# Redesigning an antibody against a glutaredoxin domain-containing protein

The target is a small glutaredoxin domain-containing protein from Actinomycetota. Its binding site spans a helix, the loop after it and neighbouring strands. The binder is an antibody Fv.

Target: MSEVIFYGADWCSDCRRSKAQLNELGVKYELRDVEKEPEFAIQSELVAGRKNIPVILFEDGKFLVEPSNIQLADALRERGLIA

Starting design: VH: QVQLTESGPGLVAPSQSLSITCTVSGFSVSDYIAHWVRQPPGKGLEWLVVISFSGNTAYNSALKSRLSISKDNSKSQVFLKMNSLQTDDTAMYYCARLGNNVYWGQGTTLTVSS VL: DIELTQSPATLSVTPGDSVSLSCRASQSVLGFLHWYQQKSHESPRLLIKYVRGLESGIPSRFSGSGSGTDFTLSINSVETEDFGMYFCQQNEHGPLTFGGGTKLEIK

Predicted structure:
């Protein structure tokens, strides 16, 4: 299991920004494209309780919705995924 | 408070179709994610179908050919339709919101009998 | 299709006992495993989400553990209000299934 699951879509600017941050920090994640796969859209909504993307899910069941770069970095650091 | 209320026909003959309505109240929303789950008497829970906030649907694969789900956002209602009913479709039918925030209706009983 | 196999089917205990209920998935559900309680003539209630996340308002005597395919719900010092049915539920595949349930009953 990837330690980070990323629900998003290519048209979503917040998704592109958060993916770029993960890539720059060298964090591995499983991309789940909610536009290409309707089941991932349902999963994302079940995780977050709302339709907004990106949804970033961690192995401990905690998640972020449309996080800032600071919020995402803090969540990654808290889990030892970055320094 | 969120409330989910199911209403249905109660008794239906075999081979006919089921139509059940779930009415959602208690929150100011334009979109609803809803599941249908059934429970035959004395048995466990069987998930049937979901309709997401965006209208995406997914169905229990064994029942997919007989099920459909839709919603009317203006009335805060979700509809389940099931064709070709048989006696083993007899169950309590629940509408539910599952996932991060969980709410269940009280259920409505369907009996399929001649 | 994914199956969730719960064991035992029935567990008879005296209040005060500590118990463990098993849920086994036919393939990995990652951490997308949740636990519900259902008392007689009631709708189900969420207890544990994402394997070990205790739902708000649920007593701390309930806990969850496991990963991948093997999961456990533990009840430390069973109380009389805990008797009823317990279901595991996954939402990694198809997109959702329930286990067959474990009945917790008084000895």
């Amino acid at each position: 299991m990837s330690e980070v699951i990323f629900y998003g879509a290519d048209w979503c600017s917040d998704c592109r920004r958060s993916k770029a941050q993960l890539n720059e920090l060298g964090v591995k994640y499983e991309l789940r494209d909610v536009e290409k796969e309707p089941e991932f859209a349902i999963q994302s909504e079940l995780v977050a309780g709302r339709k907004n993307i990106p949804v970033i899910l961690f192995e401990d069941g905690k998640f972020l919705v449309e996080p800032s770069n600071i919020q995402l970095a803090d969540a990654l650091r808290e889990r030892g995924l970055i320094a | 408070q969120v409330q989910l209320t199911e209403s249905g026909p109660g008794l239906v003959a075999p081979s006919q179709s089921l139509s059940i309505t779930c009415t959602v109240s208690g929150f100011s929303v334009s979109d609803y994610i809803a599941h249908w789950v059934r429970q035959p008497p004395g048995k466990g829970l069987e998930w049937l179908v979901v309709i997401s906030f965006s209208g995406n649907t997914a169905y229990n694969s064994a029942l997919k050919s007989r099920l459909s789900i839709s919603k009317d956002n203006s009335k805060s209602q979700v509809f389940l339709k099931m064709n070709s009913l048989q006696t083993d479709d007899t169950a309590m039918y629940y509408c539910a919101r599952l996932g991060n925030n969980v709410y269940w209706g009280q259920g409505t009983t369907l009996t399929v009998s001649s | 299709d994914i199956e969730l196999t719960q064991s035992p089917a029935t567990l008879s205990v005296t209040p005060g006992d500590s118990v463990s209920l098993s849920c086994r998935a036919s393939q990995s559900v990652l951490g997308f495993l949740h636990w519900y309680q259902q008392k007689s003539h009631e709708s189900p209630r969420l207890l544990i989400k994402y394997v070990r996340g205790l739902e708000s308002g649920i007593p701390s005597r309930f806990s969850g553990s496991g990963s991948g395919t093997d999961f456990t719900l533990s009840i430390n010092s069973v109380e009389t209000e805990d008797f009823g049915m317990y279901f595991c539920q996954q939402n990694e595949h198809g997109p959702l299934t329930f286990g067959g349930g474990t009945k917790l009953e008084i000895k």

Every structure here is a model, and computation, not experiment, decides whether a swap strengthens, weakens or maintains binding. Numbering runs sequentially along each chain. Binder residues are marked VH or VL; unmarked residues are the target's.

## The helix and its flanks

Would VH p.Ser52Tyr with VL p.Leu30Ile and p.Phe32Met hurt binding? Yes, it is predicted to hurt badly. Originally, VH Ser52 hydrogen-bonds to Glu45, VL Leu30 touches Met1, and VL Phe32 covers hydrophobic Ile5 and Leu57. The variant has no reliable pose, leaving the cause open.

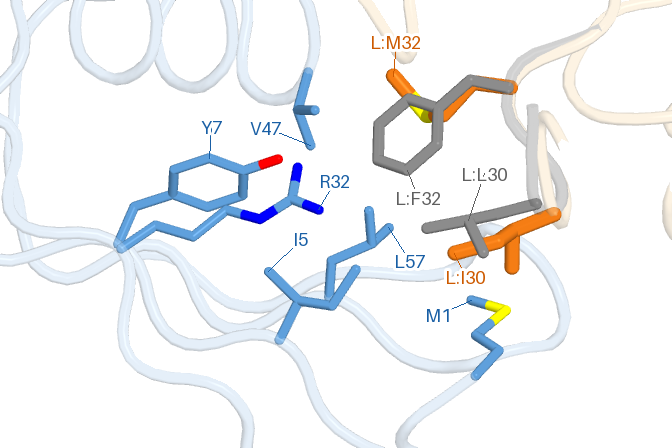
VL p.Phe32Met and p.Leu30Ile overlaid on the earlier pose near Met1, Ile5 and Leu57, with old side chains gray, new ones orange and target residues blue. Dashes in these pictures mark polar contacts in a single prediction; some don't hold up in repeat predictions, and the text doesn't count them.

Do VH p.Val50Leu and p.Asn100Met damage the interface? Yes, predicted binding suffers greatly. The new side chains still meet Ile42 and Phe63, respectively, but hydrogen bonds from VH 100 to the Leu46 backbone and VH Arg97 to the Gly49 backbone disappear. Greasy contact may be insufficient beside exposed backbone.

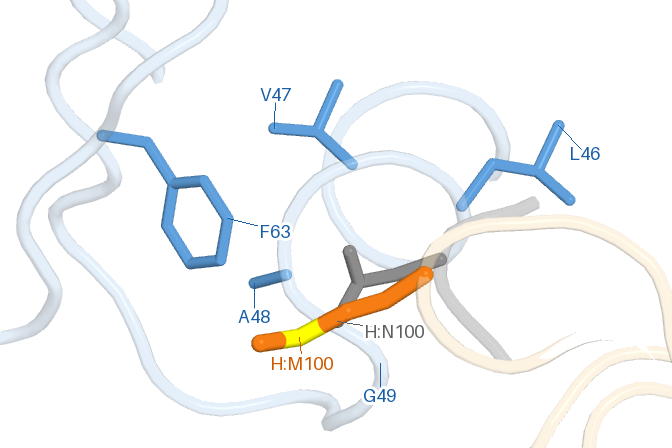
VH p.Asn100Met near Leu46, Gly49 and Phe63.

Is the variant with VH p.Phe53Tyr, VH p.Gly99Asp and VL p.Glu92Asp stronger than the best design so far? No, it is predicted to be far weaker. No dependable pose emerges. VH Phe53 normally lies against Glu45 and the Gly49–Lys51 loop, while VL Glu92 forms a salt bridge with Arg32 that shorter aspartate might struggle to reach.

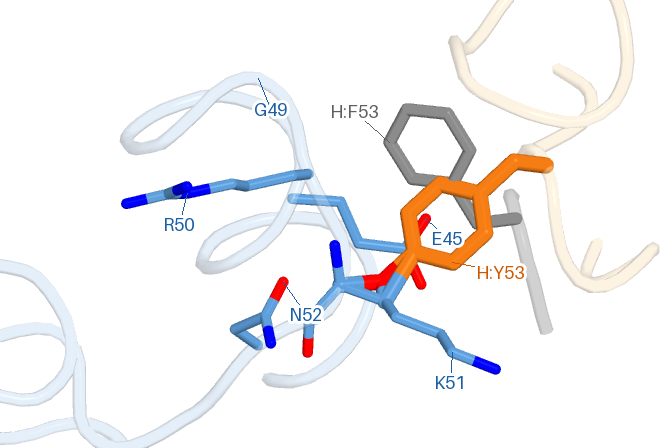
VH p.Phe53Tyr near Glu45, Arg50 and Lys51.

Would VH p.Arg97Asn and p.Leu98His weaken the grip? No, there is likely no real effect. VH 97 releases Gly49, and VH Asn100 releases Leu46 and Phe63. However, VH His98 leans on Leu46 and VL Asn91 gains a backbone hydrogen bond to Gln43, perhaps compensating. The starting design stays.

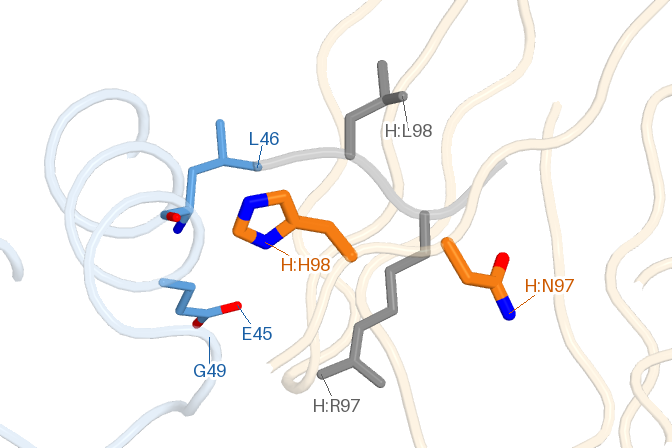
VH p.Leu98His and p.Arg97Asn near Leu46 and Gly49.

## The strands and the antibody loops

Do VL p.Leu30Asn and p.Tyr50Lys harm the interface? Yes, binding likely suffers severely. The original side chains rest on Met1 and Gly61. Their more polar replacements may cover these surfaces poorly, though the model finds no convincing placement.

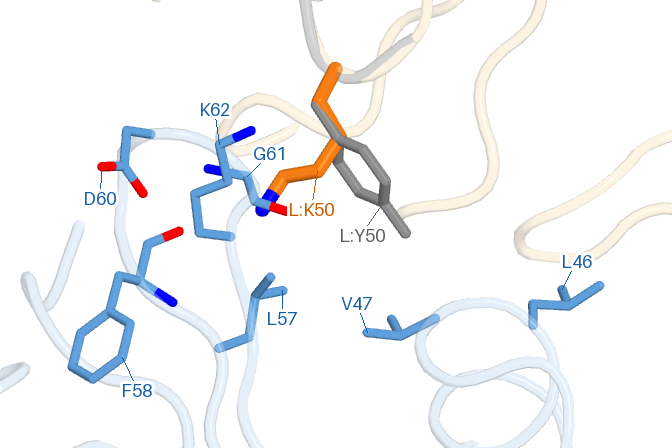
VL p.Tyr50Lys overlaid on the earlier pose near Leu57, Gly61 and Lys62.

Is the combination of VH p.Phe53Val, VH p.Gly99Ile and VL p.Phe32Gly a stronger binder? No, much weaker by prediction. Glycine removes the ring covering Ile5 and Leu57, valine offers less reach toward Lys51, and isoleucine adds bulk near Leu46. With the pose uncertain, blame cannot be divided.

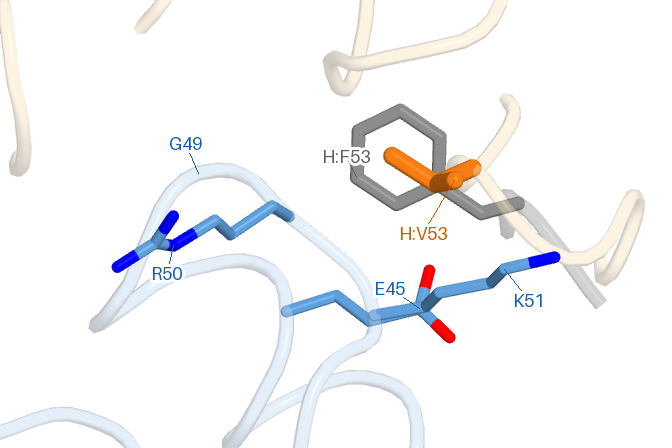
VH p.Phe53Val near Glu45, Arg50 and Lys51.

Would VL p.Phe32Met and p.Gly94Arg hurt binding? Yes, a large loss is expected. Again no pose is trustworthy. Flexible methionine may substitute poorly for a flat ring, and arginine could distort the loop where VL Gly94's backbone bonds to Glu39.

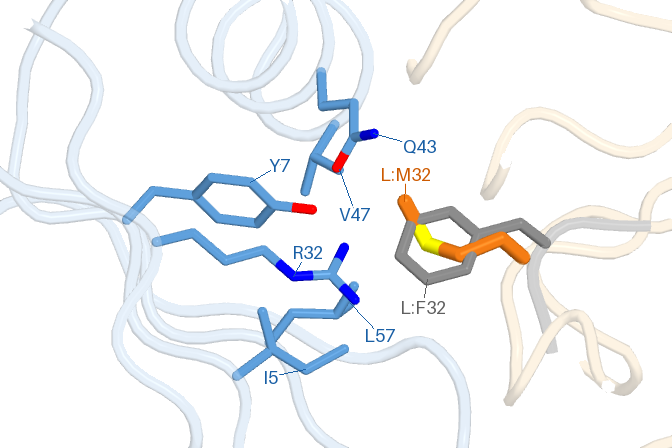
VL p.Phe32Met near Ile5, Tyr7 and Leu57.

Does VH p.Asn100Thr with VL p.Phe32Ile and p.Asn91Asp damage the interface? Yes, the predicted damage is heavy. Branched side chains replace those meeting Phe63 and the Ile5–Leu57 patch, and a charge arrives near Leu46. Any might disrupt packing, but no credible pose shows which.

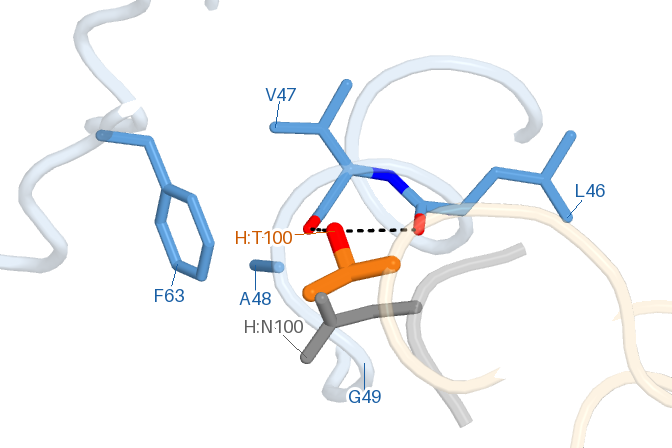
VH p.Asn100Thr near Leu46, Val47 and Phe63.

## Along the helix, from Glu39 to the following loop

Does VH p.Phe53His with VH p.Arg97Tyr and VL p.Pro95Asn make a stronger binder? No, a weaker one in the model. Histidine bonds to Lys51's backbone but gives up the ring position's backbone bond to Glu45. VH 97 leaves Gly49, VL 95 leaves Glu39, and VH Asn100 loses its hold, apparently outweighing the gain.

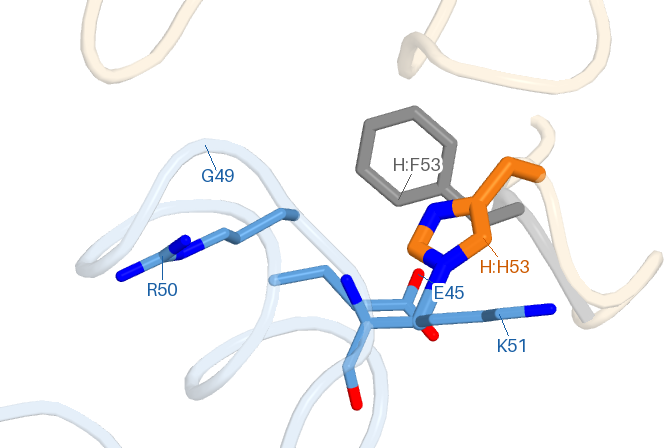
VH p.Phe53His near Glu45, Arg50 and Lys51.

Would VH p.Ser52Ile, VH p.Gly99Leu and VL p.Tyr50His hurt binding? Yes, they are predicted to. Isoleucine trades serine's hydrogen bond with Glu45 for packing on Ile42 and Glu45, while VH Val50 loses Ile42, possibly through crowding. Leucine only grazes Leu46, and histidine adds contact with Leu57 without rescuing the set.

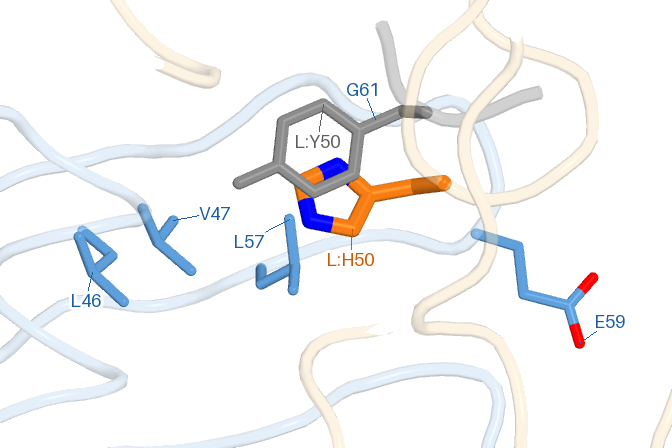
VL p.Tyr50His near Leu57 and Gly61.

Does VH p.Asn56Trp with VH p.Ala58Gly and VL p.Phe32Ser impair the interface? Yes, binding likely suffers greatly. The model cannot place this variant reliably. Tryptophan may be too bulky where asparagine meets Ile42, and small, polar serine would leave Ile5 and Leu57 poorly covered.

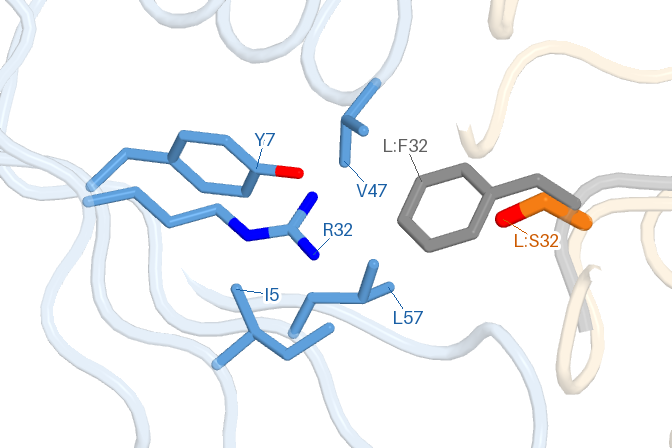
VL p.Phe32Ser overlaid on the earlier pose near Ile5 and Leu57.

Is the VH p.Phe53Ile and p.Gly99Leu variant stronger than the best design so far? Yes, it is predicted to be stronger, and both swaps carry forward. Isoleucine retains the backbone bond to Glu45 and packing on Arg50 and Lys51, so a ring seems unnecessary. Leucine again just brushes Leu46. VH Asn100 shifts from Leu46 and Phe63 to bond with Val47's backbone and touch Gly49, which VH Arg97 releases. These rearrangements do not clearly explain the gain.

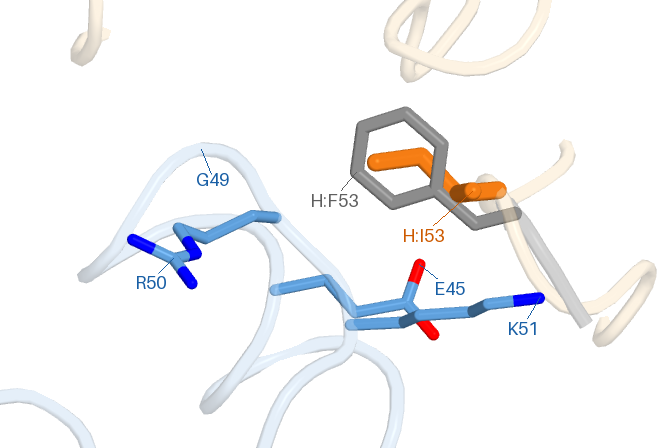
VH p.Phe53Ile near Glu45, Arg50 and Lys51.

## The rim of the site

Would adding VH p.Ser54Met, VL p.Gly53Gln and VL p.Pro95Arg hurt binding? No, it should actually help, and all are kept. Methionine preserves the backbone bond to Glu45 and packs against Lys51, although the hydroxyl bonds from VH 52 and 54 to Glu45 vanish. VL 53 and 95, lacking steady contacts just beforehand, now bond to Asp60's backbone and form a salt bridge with Glu39, respectively. Reaching these polar partners plausibly helps.

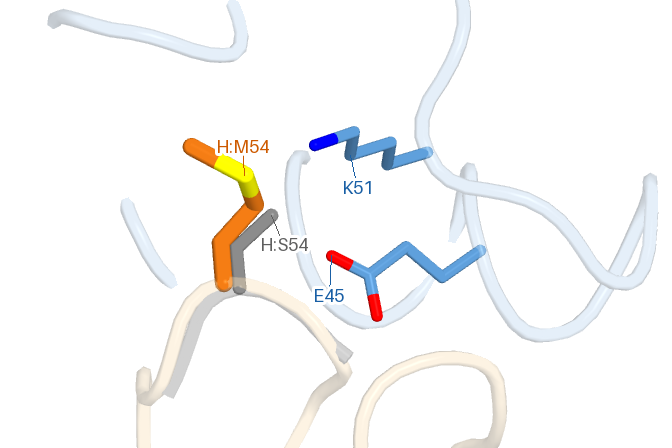
VH p.Ser54Met beside Glu45 and Lys51.

Do VL p.Gly31Leu and p.His93Gly damage the interface? No, they likely benefit binding, and both join the best design so far. Where glycine made no lasting contact, leucine meets Leu57 and Glu59, extending hydrophobic cover beside VL Phe32. VL 93 remains peripheral, while VL Glu92 exchanges its backbone bonds to Arg32 and Gln43 for a side-chain bond to Gln43. Either swap could contribute.

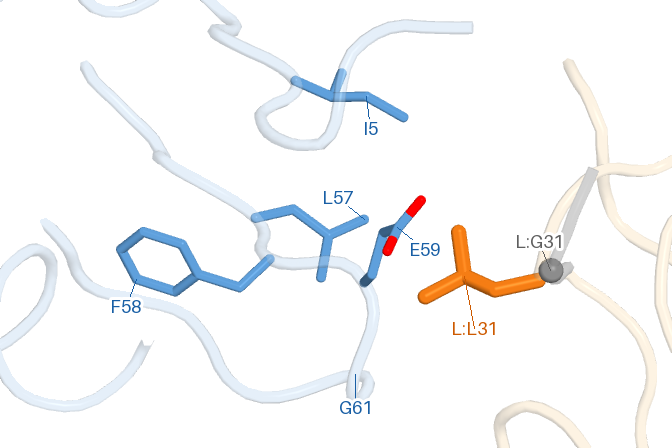
VL p.Gly31Leu near Ile5, Leu57 and Glu59.

Is the variant with VH p.Ser52Ala, VL p.Phe32Tyr and VL p.Gly93Ala stronger still? No, it is modelled as weaker. Tyrosine keeps phenylalanine's packing and adds Arg32 contact and a hydrogen bond to Tyr7. VH Ala52 touches Ile42, VL Ala93 stays peripheral, and VL Glu92 reverts to backbone bonding. The contacts leave the decline unexplained.

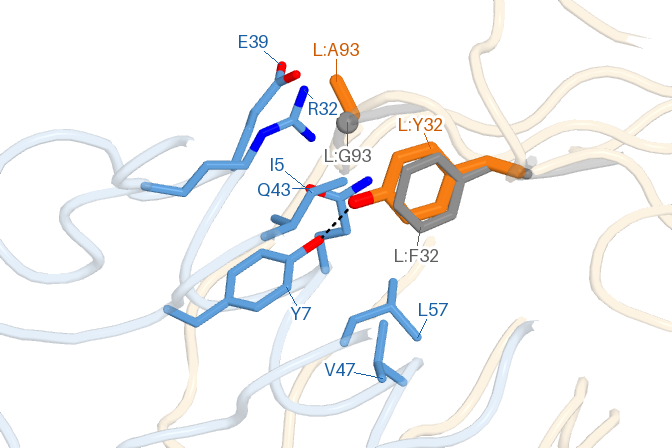
VL p.Phe32Tyr and p.Gly93Ala near Tyr7, Arg32, Glu39 and Gln43.

Would VH p.Asp31Asn, VH p.Ile53Ala and VL p.Leu96Ser hurt binding? Yes, a loss is predicted. Alanine keeps the backbone bond to Glu45 but forfeits packing on Glu45, Arg50 and Lys51. VH 31 is marginal before and after. VL 96 and VH Leu99 lose touch with Leu46, and VL Gly94 releases Glu39. Thinner packing may outweigh the hydrogen bonds gained elsewhere.

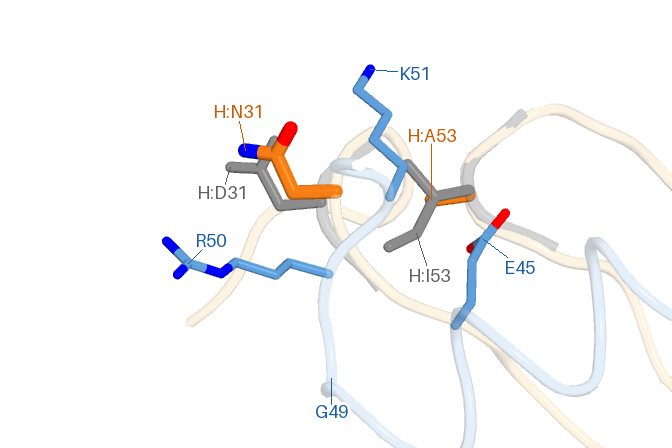
VH p.Ile53Ala and p.Asp31Asn near Glu45, Arg50 and Lys51.

## The whole interface

The best design carries VH p.Phe53Ile, p.Ser54Met and p.Gly99Leu with VL p.Gly31Leu, p.Gly53Gln, p.His93Gly and p.Pro95Arg. It has a confidently modelled interface and is predicted to bind far better than the start.

Final design: VH: QVQLTESGPGLVAPSQSLSITCTVSGFSVSDYIAHWVRQPPGKGLEWLVVISIMGNTAYNSALKSRLSISKDNSKSQVFLKMNSLQTDDTAMYYCARLLNNVYWGQGTTLTVSS VL: DIELTQSPATLSVTPGDSVSLSCRASQSVLLFLHWYQQKSHESPRLLIKYVRQLESGIPSRFSGSGSGTDFTLSINSVETEDFGMYFCQQNEGGRLTFGGGTKLEIK

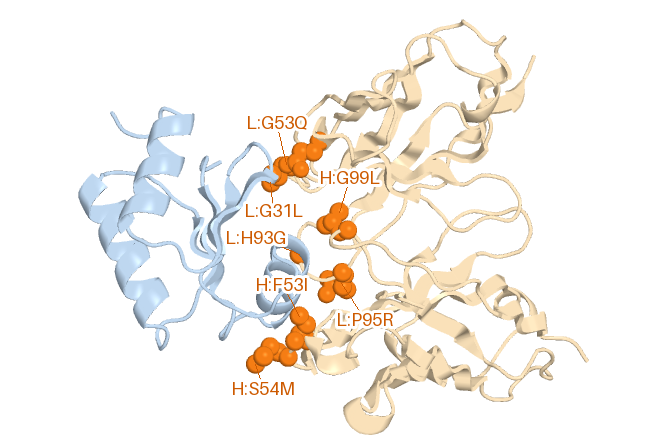
The final complex, with target pale blue, binder pale orange and changed side chains as orange spheres.

Swaps were always combined, so preferences at individual positions are inferences. The predictions favor hydrophobic cover: VL Phe32 and Leu31 over the Ile5–Leu57 patch, VH Ile33 and Leu99 on Leu46, VH Val50 on Ile42, and VH Ile53 and Met54 against Lys51, with their backbones bonding to Glu45.

Around this core, they favor complementary charges, VL Glu92 for Arg32 and VL Arg95 for Glu39, and amides that reach exposed backbone, VH Asn100 at Val47 and VL Gln53 at Asp60 and Gly61.

They argue against replacing VL Phe32, especially with a non-aromatic residue, shrinking VH 53 to valine or alanine, and altering VH Ser52, VH Asn100 or VL Tyr50. Every variant containing one of those swaps is predicted to bind more weakly, even when it gains contacts.